Interviewer: The target is a winged helix-turn-helix domain-containing protein from Sutterella.

Target sequence: MVDSRPIHLTGTEFKVLATLMRHKDKVLSHEYLLRTVWGPEYVGETHYVRVVIARLRQKLKEVGFNAELIRAVSGIGYVMETAVAKGEPIS

Starting nanobody: QVQLQESGGGLVQAGGSLRLSCAASGSISSFLYVGWYRQAPGKLRELVAAIFINGFAYYADSVKGRFTISRDNAKNTVYLQMNSLKAEDTAVYYCNAQYTTIYTSPSYWGQGTQVTVSS

Designer: The structures are computed, so every effect on binding is a prediction, not a measurement.

Interviewer: What does T104Y do in the binder's CDR3, numbering sequentially along the chain?

Designer: It ranks lower than the starting design, which remains our reference. Thr104 has no consistent contact with the target, and the tyrosine variant cannot be placed reliably, so contacts don't explain the loss.

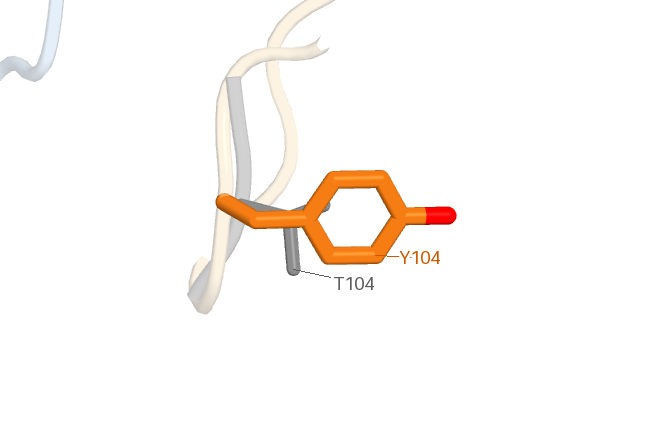
T104Y is overlaid on the earlier pose, old side chain gray and new orange, with no target residue (blue in other close-ups) near enough to draw. These views use one predicted model apiece and draw its polar contacts as dashes; only those that persist from model to model count as bonds in the text.

Interviewer: What about Y33E+A50Y+F56V, spanning CDR1 and CDR2?

Designer: The combination is predicted to be harmful. The binder's Tyr33 and Ala50 both rest against target Phe65, while its Phe56 covers a target patch including Leu69 and Met80. No dependable complex emerges afterward. A charge beside a hydrophobic ring, crowding at 50 or reduced coverage at 56 could each be responsible.

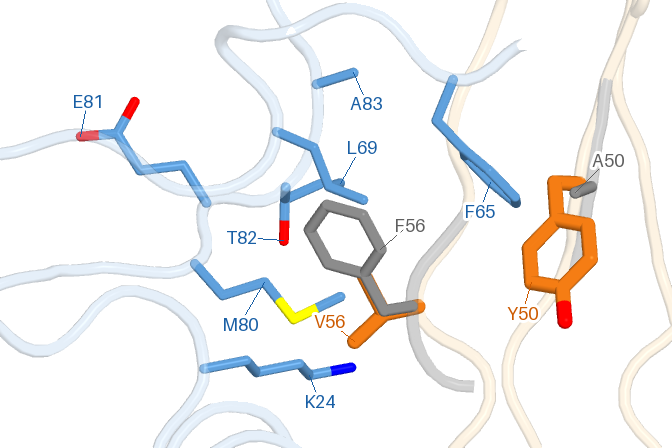
F56V and A50Y are overlaid on the earlier pose near target Phe65, Leu69 and Met80.

Interviewer: How does I53D+A57I+Q98Y fare?

Designer: It is a predicted loss. In CDR2, Ile53 meets target Met21 and Ala57 grazes target Ala83; in CDR3, Gln98 lies against target Pro6 and Ile7. The variant's placement is uncertain. Aspartate seems a poor partner for methionine, but this round cannot separate the changes.

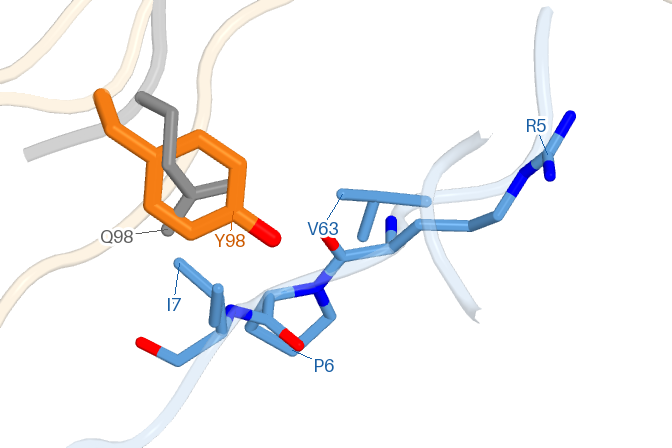
Q98Y is overlaid on the earlier pose beside target Pro6, Ile7 and Val63.

Interviewer: And Y33M+F56N+S105H?

Designer: That is expected to reduce affinity. It removes the rings lying against target Phe65 and the Leu69 patch, and replaces CDR3's Ser105, which hydrogen-bonds to the backbone of target Ile7. Lost aromatic packing is a plausible cause, though there is no trustworthy new pose to inspect.

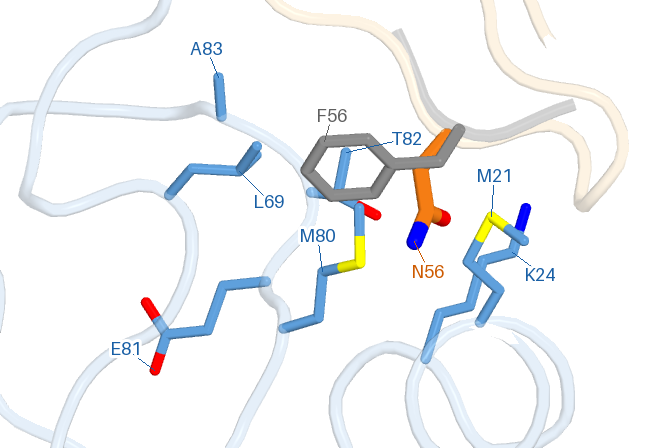
F56N is overlaid on the earlier pose among target Lys24, Leu69 and Met80.

Interviewer: What happens with T100D alone?

Designer: It ranks lower. Thr100 in CDR3 touches target Phe14, and with aspartate the binder finds no convincing position. I infer that a carboxylate is costly to strip of water beside that nonpolar ring.

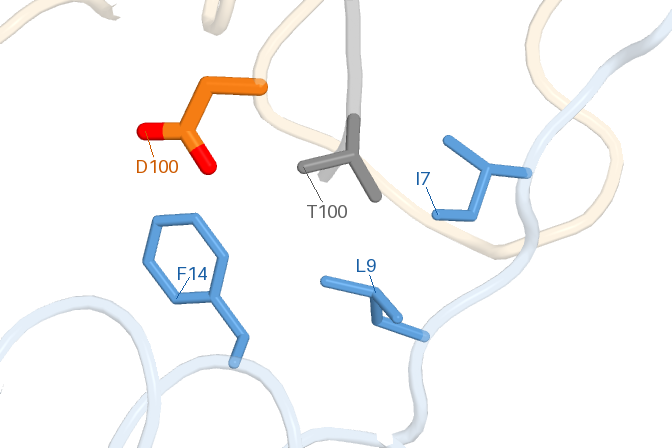
T100D is overlaid on the earlier pose near target Ile7, Leu9 and Phe14.

Interviewer: Where does Y33F+Q98Y+Y103D land?

Designer: It is predicted to be harmless, ranking about level, so the reference stays. The binder's Phe33 keeps target Phe65, its Tyr98 keeps target Pro6 and Ile7, and both now reach target Val63. Position 103 in CDR3 has no lasting contact before or after. Binder Ser105 loses its hydrogen bond to target Ile7, which may offset the extra packing.

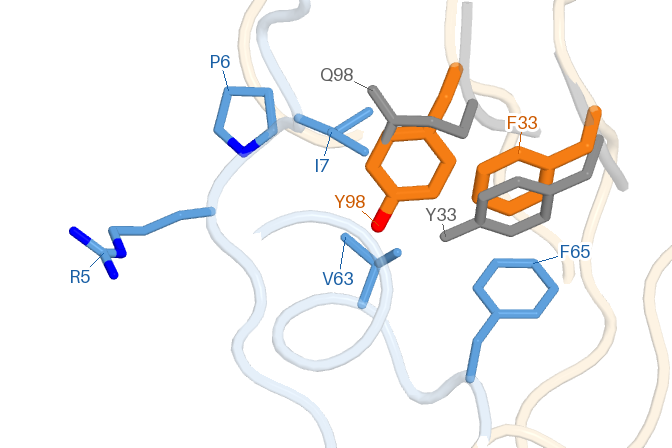
Q98Y and Y33F appear with target Pro6, Ile7, Val63 and Phe65.

Interviewer: What does I53P do?

Designer: It is predicted to be harmful. Ile53 leans on target Met21, whereas the proline variant has no reliable pose. Proline restricts the backbone and lacks an amide hydrogen, so it may distort CDR2 as well as surrender that contact.

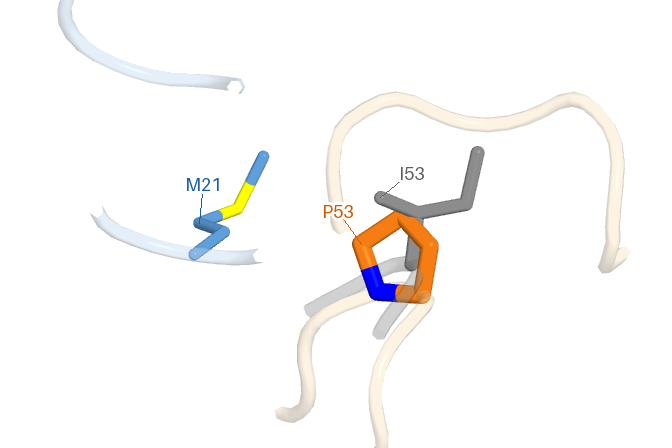
I53P is overlaid on the earlier pose beside target Met21.

Interviewer: How about F56Y?

Designer: It is a predicted loss. The binder's Phe56 sits among target Lys24, Leu69, Met80, Glu81 and Thr82, and adding just a hydroxyl leaves the complex uncertain. Perhaps the site offers that group too little room or no hydrogen-bond partner.

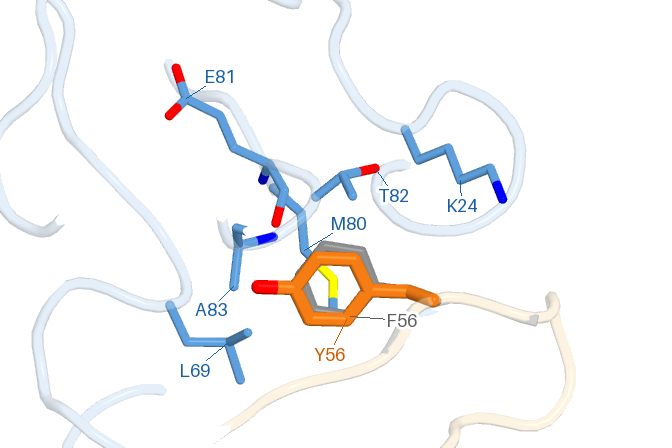
F56Y is overlaid on the earlier pose among target Lys24, Leu69, Met80 and Thr82.

Interviewer: And S107R, in CDR3?

Designer: That change is expected to reduce affinity. Ser107 fits against target Pro6, and the arginine version cannot be positioned with confidence. A long, charged side chain may be hard to accommodate there.

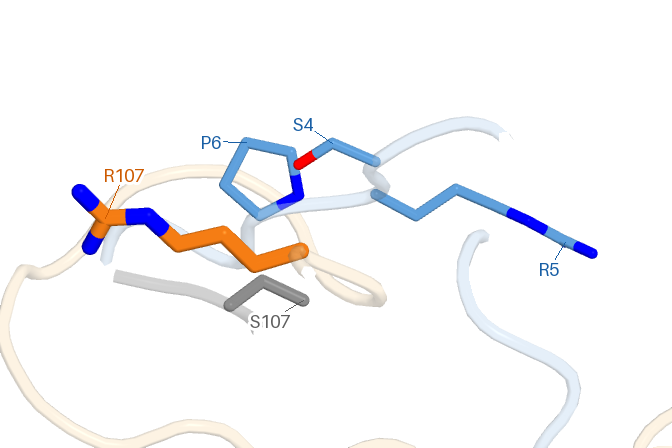
S107R is overlaid on the earlier pose near target Ser4, Arg5 and Pro6.

Interviewer: What comes of Y33F+Q98Y+Y103G?

Designer: It ranks higher and becomes the reference. The pose shifts: Phe33 adds target Val63 to Phe65, and Tyr98 contacts target Arg5, Ile7 and Val63, where glutamine met Pro6 and Ile7. Framework Lys64 picks up target Ala83, while binder Ser105 again loses its hydrogen bond.

This design differs from the level-ranking one only in having glycine instead of aspartate at 103. Neither holds a steady target contact, so glycine's advantage may come from loop flexibility or the absent charge. Whether it would help without the other two changes is untested.

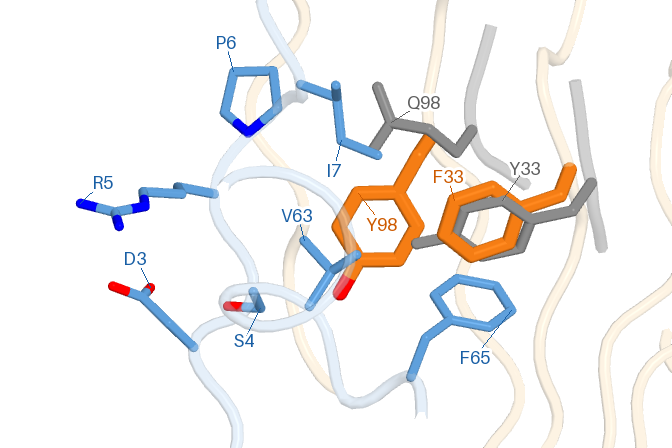
Q98Y and Y33F appear with target Arg5, Ile7, Val63 and Phe65.

Interviewer: On that reference, what does F52M do?

Designer: It brings a large predicted loss. Phe52 in CDR2 bridges target Met21 and Phe65, and with methionine no credible arrangement emerges. Since methionine is also hydrophobic, the ring's flat, rigid shape probably matters.

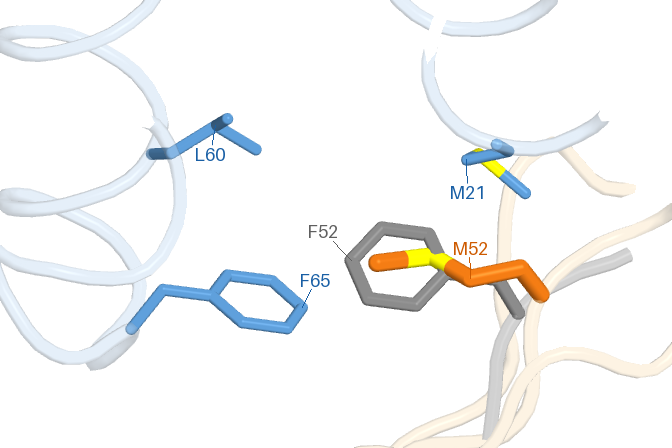
F52M appears with target Met21, Leu60 and Phe65.

Interviewer: How about I53F?

Designer: It is predicted to be helpful and is carried forward. In the shifted pose, Ile53 no longer has a steady partner, but Phe53 reaches target Phe14 and Met21. Binder Leu32 also gains target Leu9, although contacts from Phe56 to target Glu81 and from Lys64 to target Ala83 disappear. The larger ring seems to span a gap to the nonpolar face of the target's helix.

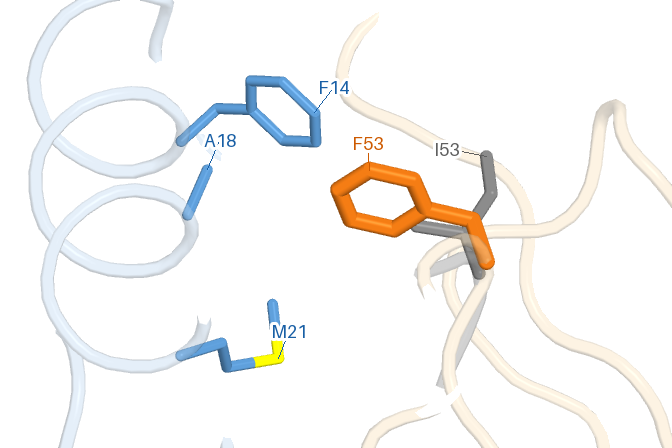
I53F appears with target Phe14, Ala18 and Met21.

Interviewer: What is the result of F56L+Y98F+S105F?

Designer: It ranks lower than the new reference. The pose moves, and Leu56 retains target Lys24 and Thr82 but gives up Met21, Leu69 and Met80. Phe98 keeps the tyrosine's contacts with target Ile7 and Val63. Position 105 trades target Pro6 for packing and a backbone hydrogen bond with Ile7. Elsewhere, binder Leu44 gains target Met1, and binder Leu32 loses target Leu9. I suspect the smaller footprint at 56, but no change is isolated.

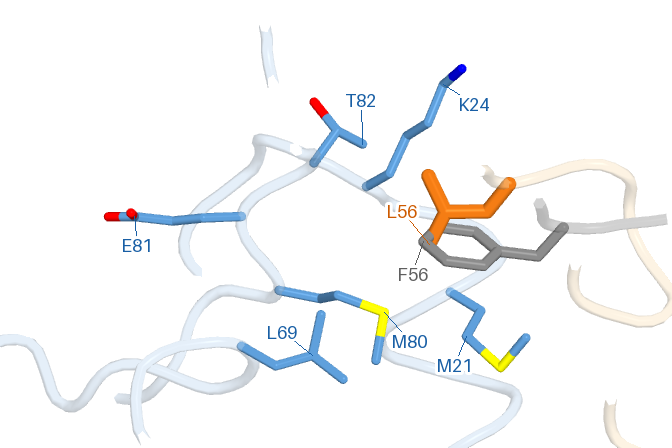
F56L appears with target Met21, Lys24, Leu69, Met80 and Thr82.

Interviewer: And L32I+F53D+Y99G, across all three CDRs?

Designer: That is expected to reduce affinity sharply. In the reference, Leu32 touches target Leu9 and Phe14, Phe53 covers target Phe14 and Met21, and Tyr99 only brushes target Ile7. The variant has no dependable placement. Putting a charge on that hydrophobic face is a likely cost, though altered branching at 32 or the missing ring at 99 could contribute.

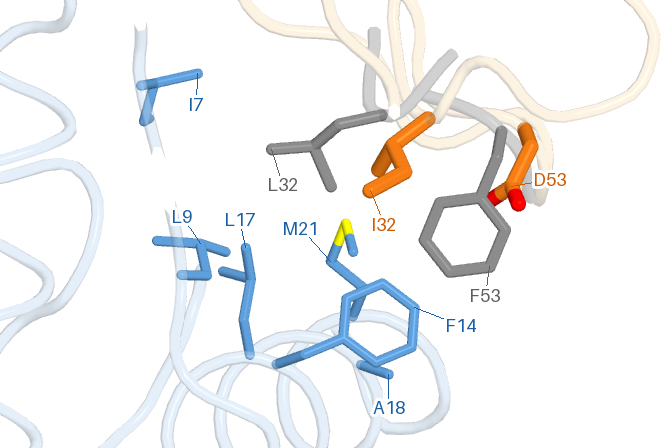
L32I and F53D are overlaid on the earlier pose near target Leu9, Phe14 and Met21.

Interviewer: How does F52Y+F56L+S105A compare?

Designer: It ranks far lower. The binder's Phe52 and Phe56 both contact target Met21 and nearby hydrophobic residues, while its Ser105 touches target Pro6. The new contacts are too uncertain to read. A hydroxyl at 52 and a smaller side chain at 56 might together spoil CDR2's fit.

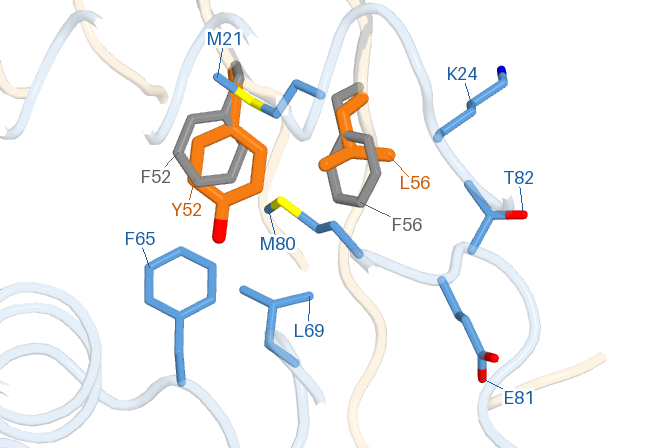
F56L and F52Y are overlaid on the earlier pose near target Met21, Phe65 and Leu69.

Interviewer: What about F33L+F53L+F56Y?

Designer: The set is predicted to be very harmful. It alters the binder's rings at 33, against target Val63 and Phe65, at 53, against target Phe14 and Met21, and at 56, over the target's Leu69 patch. No reliable pose results. F56Y alone is already a predicted loss in the starting design, and the leucines may cover too little surface, but their shares are unknown.

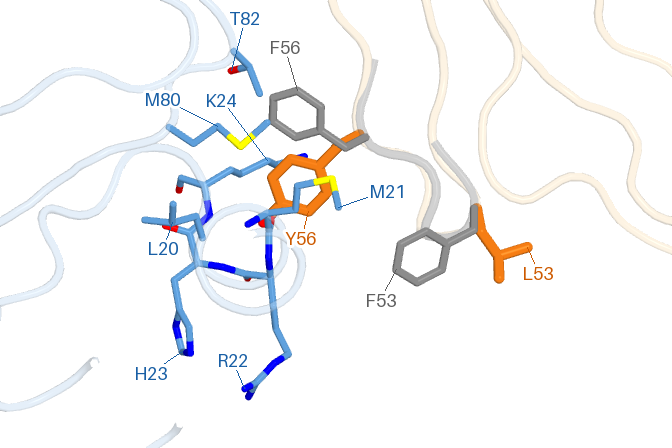
F56Y and F53L are overlaid on the earlier pose near target Met21, Lys24 and Met80.

Interviewer: What does T101G do in CDR3?

Designer: It gives a large predicted gain and becomes the reference. Thr101 only skims target His8, whereas Gly101 forms a backbone-to-backbone hydrogen bond with target Ile7. The pose shifts, and the two chains' N-termini meet: binder Gln1 contacts target Asp3, binder Val2 pairs its backbone with target Ser4, and binder Gln3 touches target Met1. Binder Ser105 leaves target Pro6. Removing a branched side chain plausibly lets the loop approach the target's strand closely enough to pair with it.

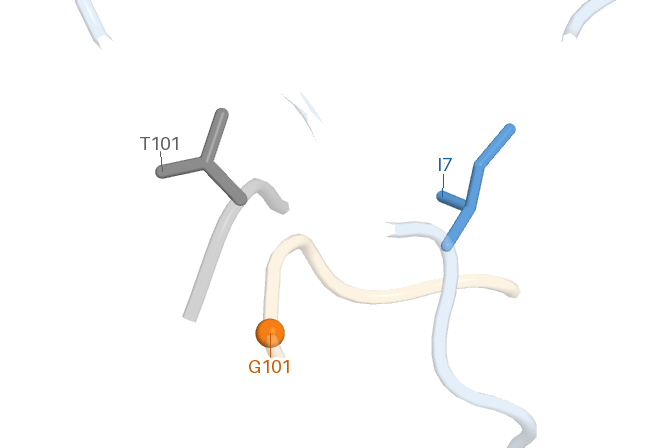
T101G appears beside target Ile7, with the old binder overlaid on the new pose.

Interviewer: Which design ranks highest overall?

Designer: The one carrying Y33F+I53F+Q98Y+T101G+Y103G. It ranks far higher than the start, and its interface is predicted with confidence.

Its sequence: QVQLQESGGGLVQAGGSLRLSCAASGSISSFLFVGWYRQAPGKLRELVAAIFFNGFAYYADSVKGRFTISRDNAKNTVYLQMNSLKAEDTAVYYCNAYYTGIGTSPSYWGQGTQVTVSS

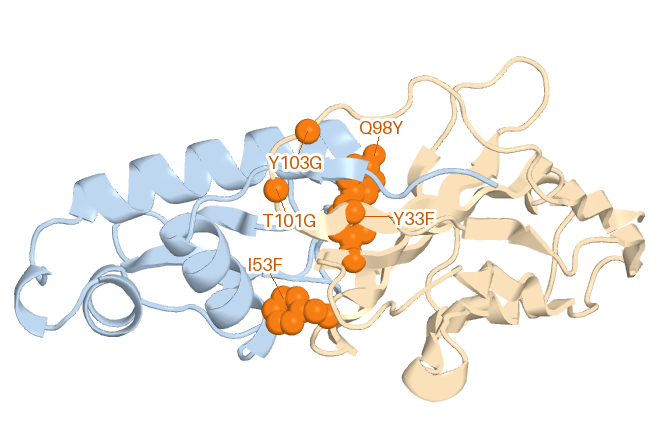
The whole final complex shows the target in pale blue, the binder in pale orange and side chains that differ from the start as orange spheres.

Interviewer: What does this target want from a binder?

Designer: The predictions favor aromatic coverage of its hydrophobic surface. The binder's Phe33 and Tyr98 share target Val63, Phe52 bridges target Met21 and Phe65, Phe53 reaches target Phe14 and Met21, and Phe56 covers target Leu69 and Met80. Single changes support phenylalanine at 52, 53 and 56, while the evidence at 33 and 98 comes only from combinations. The binder's unchanged Tyr37 and Tyr58 add hydrogen bonds to the target backbone at Val63 and Asn66.

They also favor a CDR3 that pairs backbone to backbone with target Arg5 and Ile7, here through binder Ala97, Tyr99 and Gly101, while the framework engages the target's N-terminus. Glycine suits 101 and, in this combination, 103.

They argue against aspartate at 100, tyrosine at 104, arginine at 107, proline at 53 and probably aspartate there too. Even mild substitutions, methionine at 52 or tyrosine at 56, are predicted losses, so those positions are best left as phenylalanine.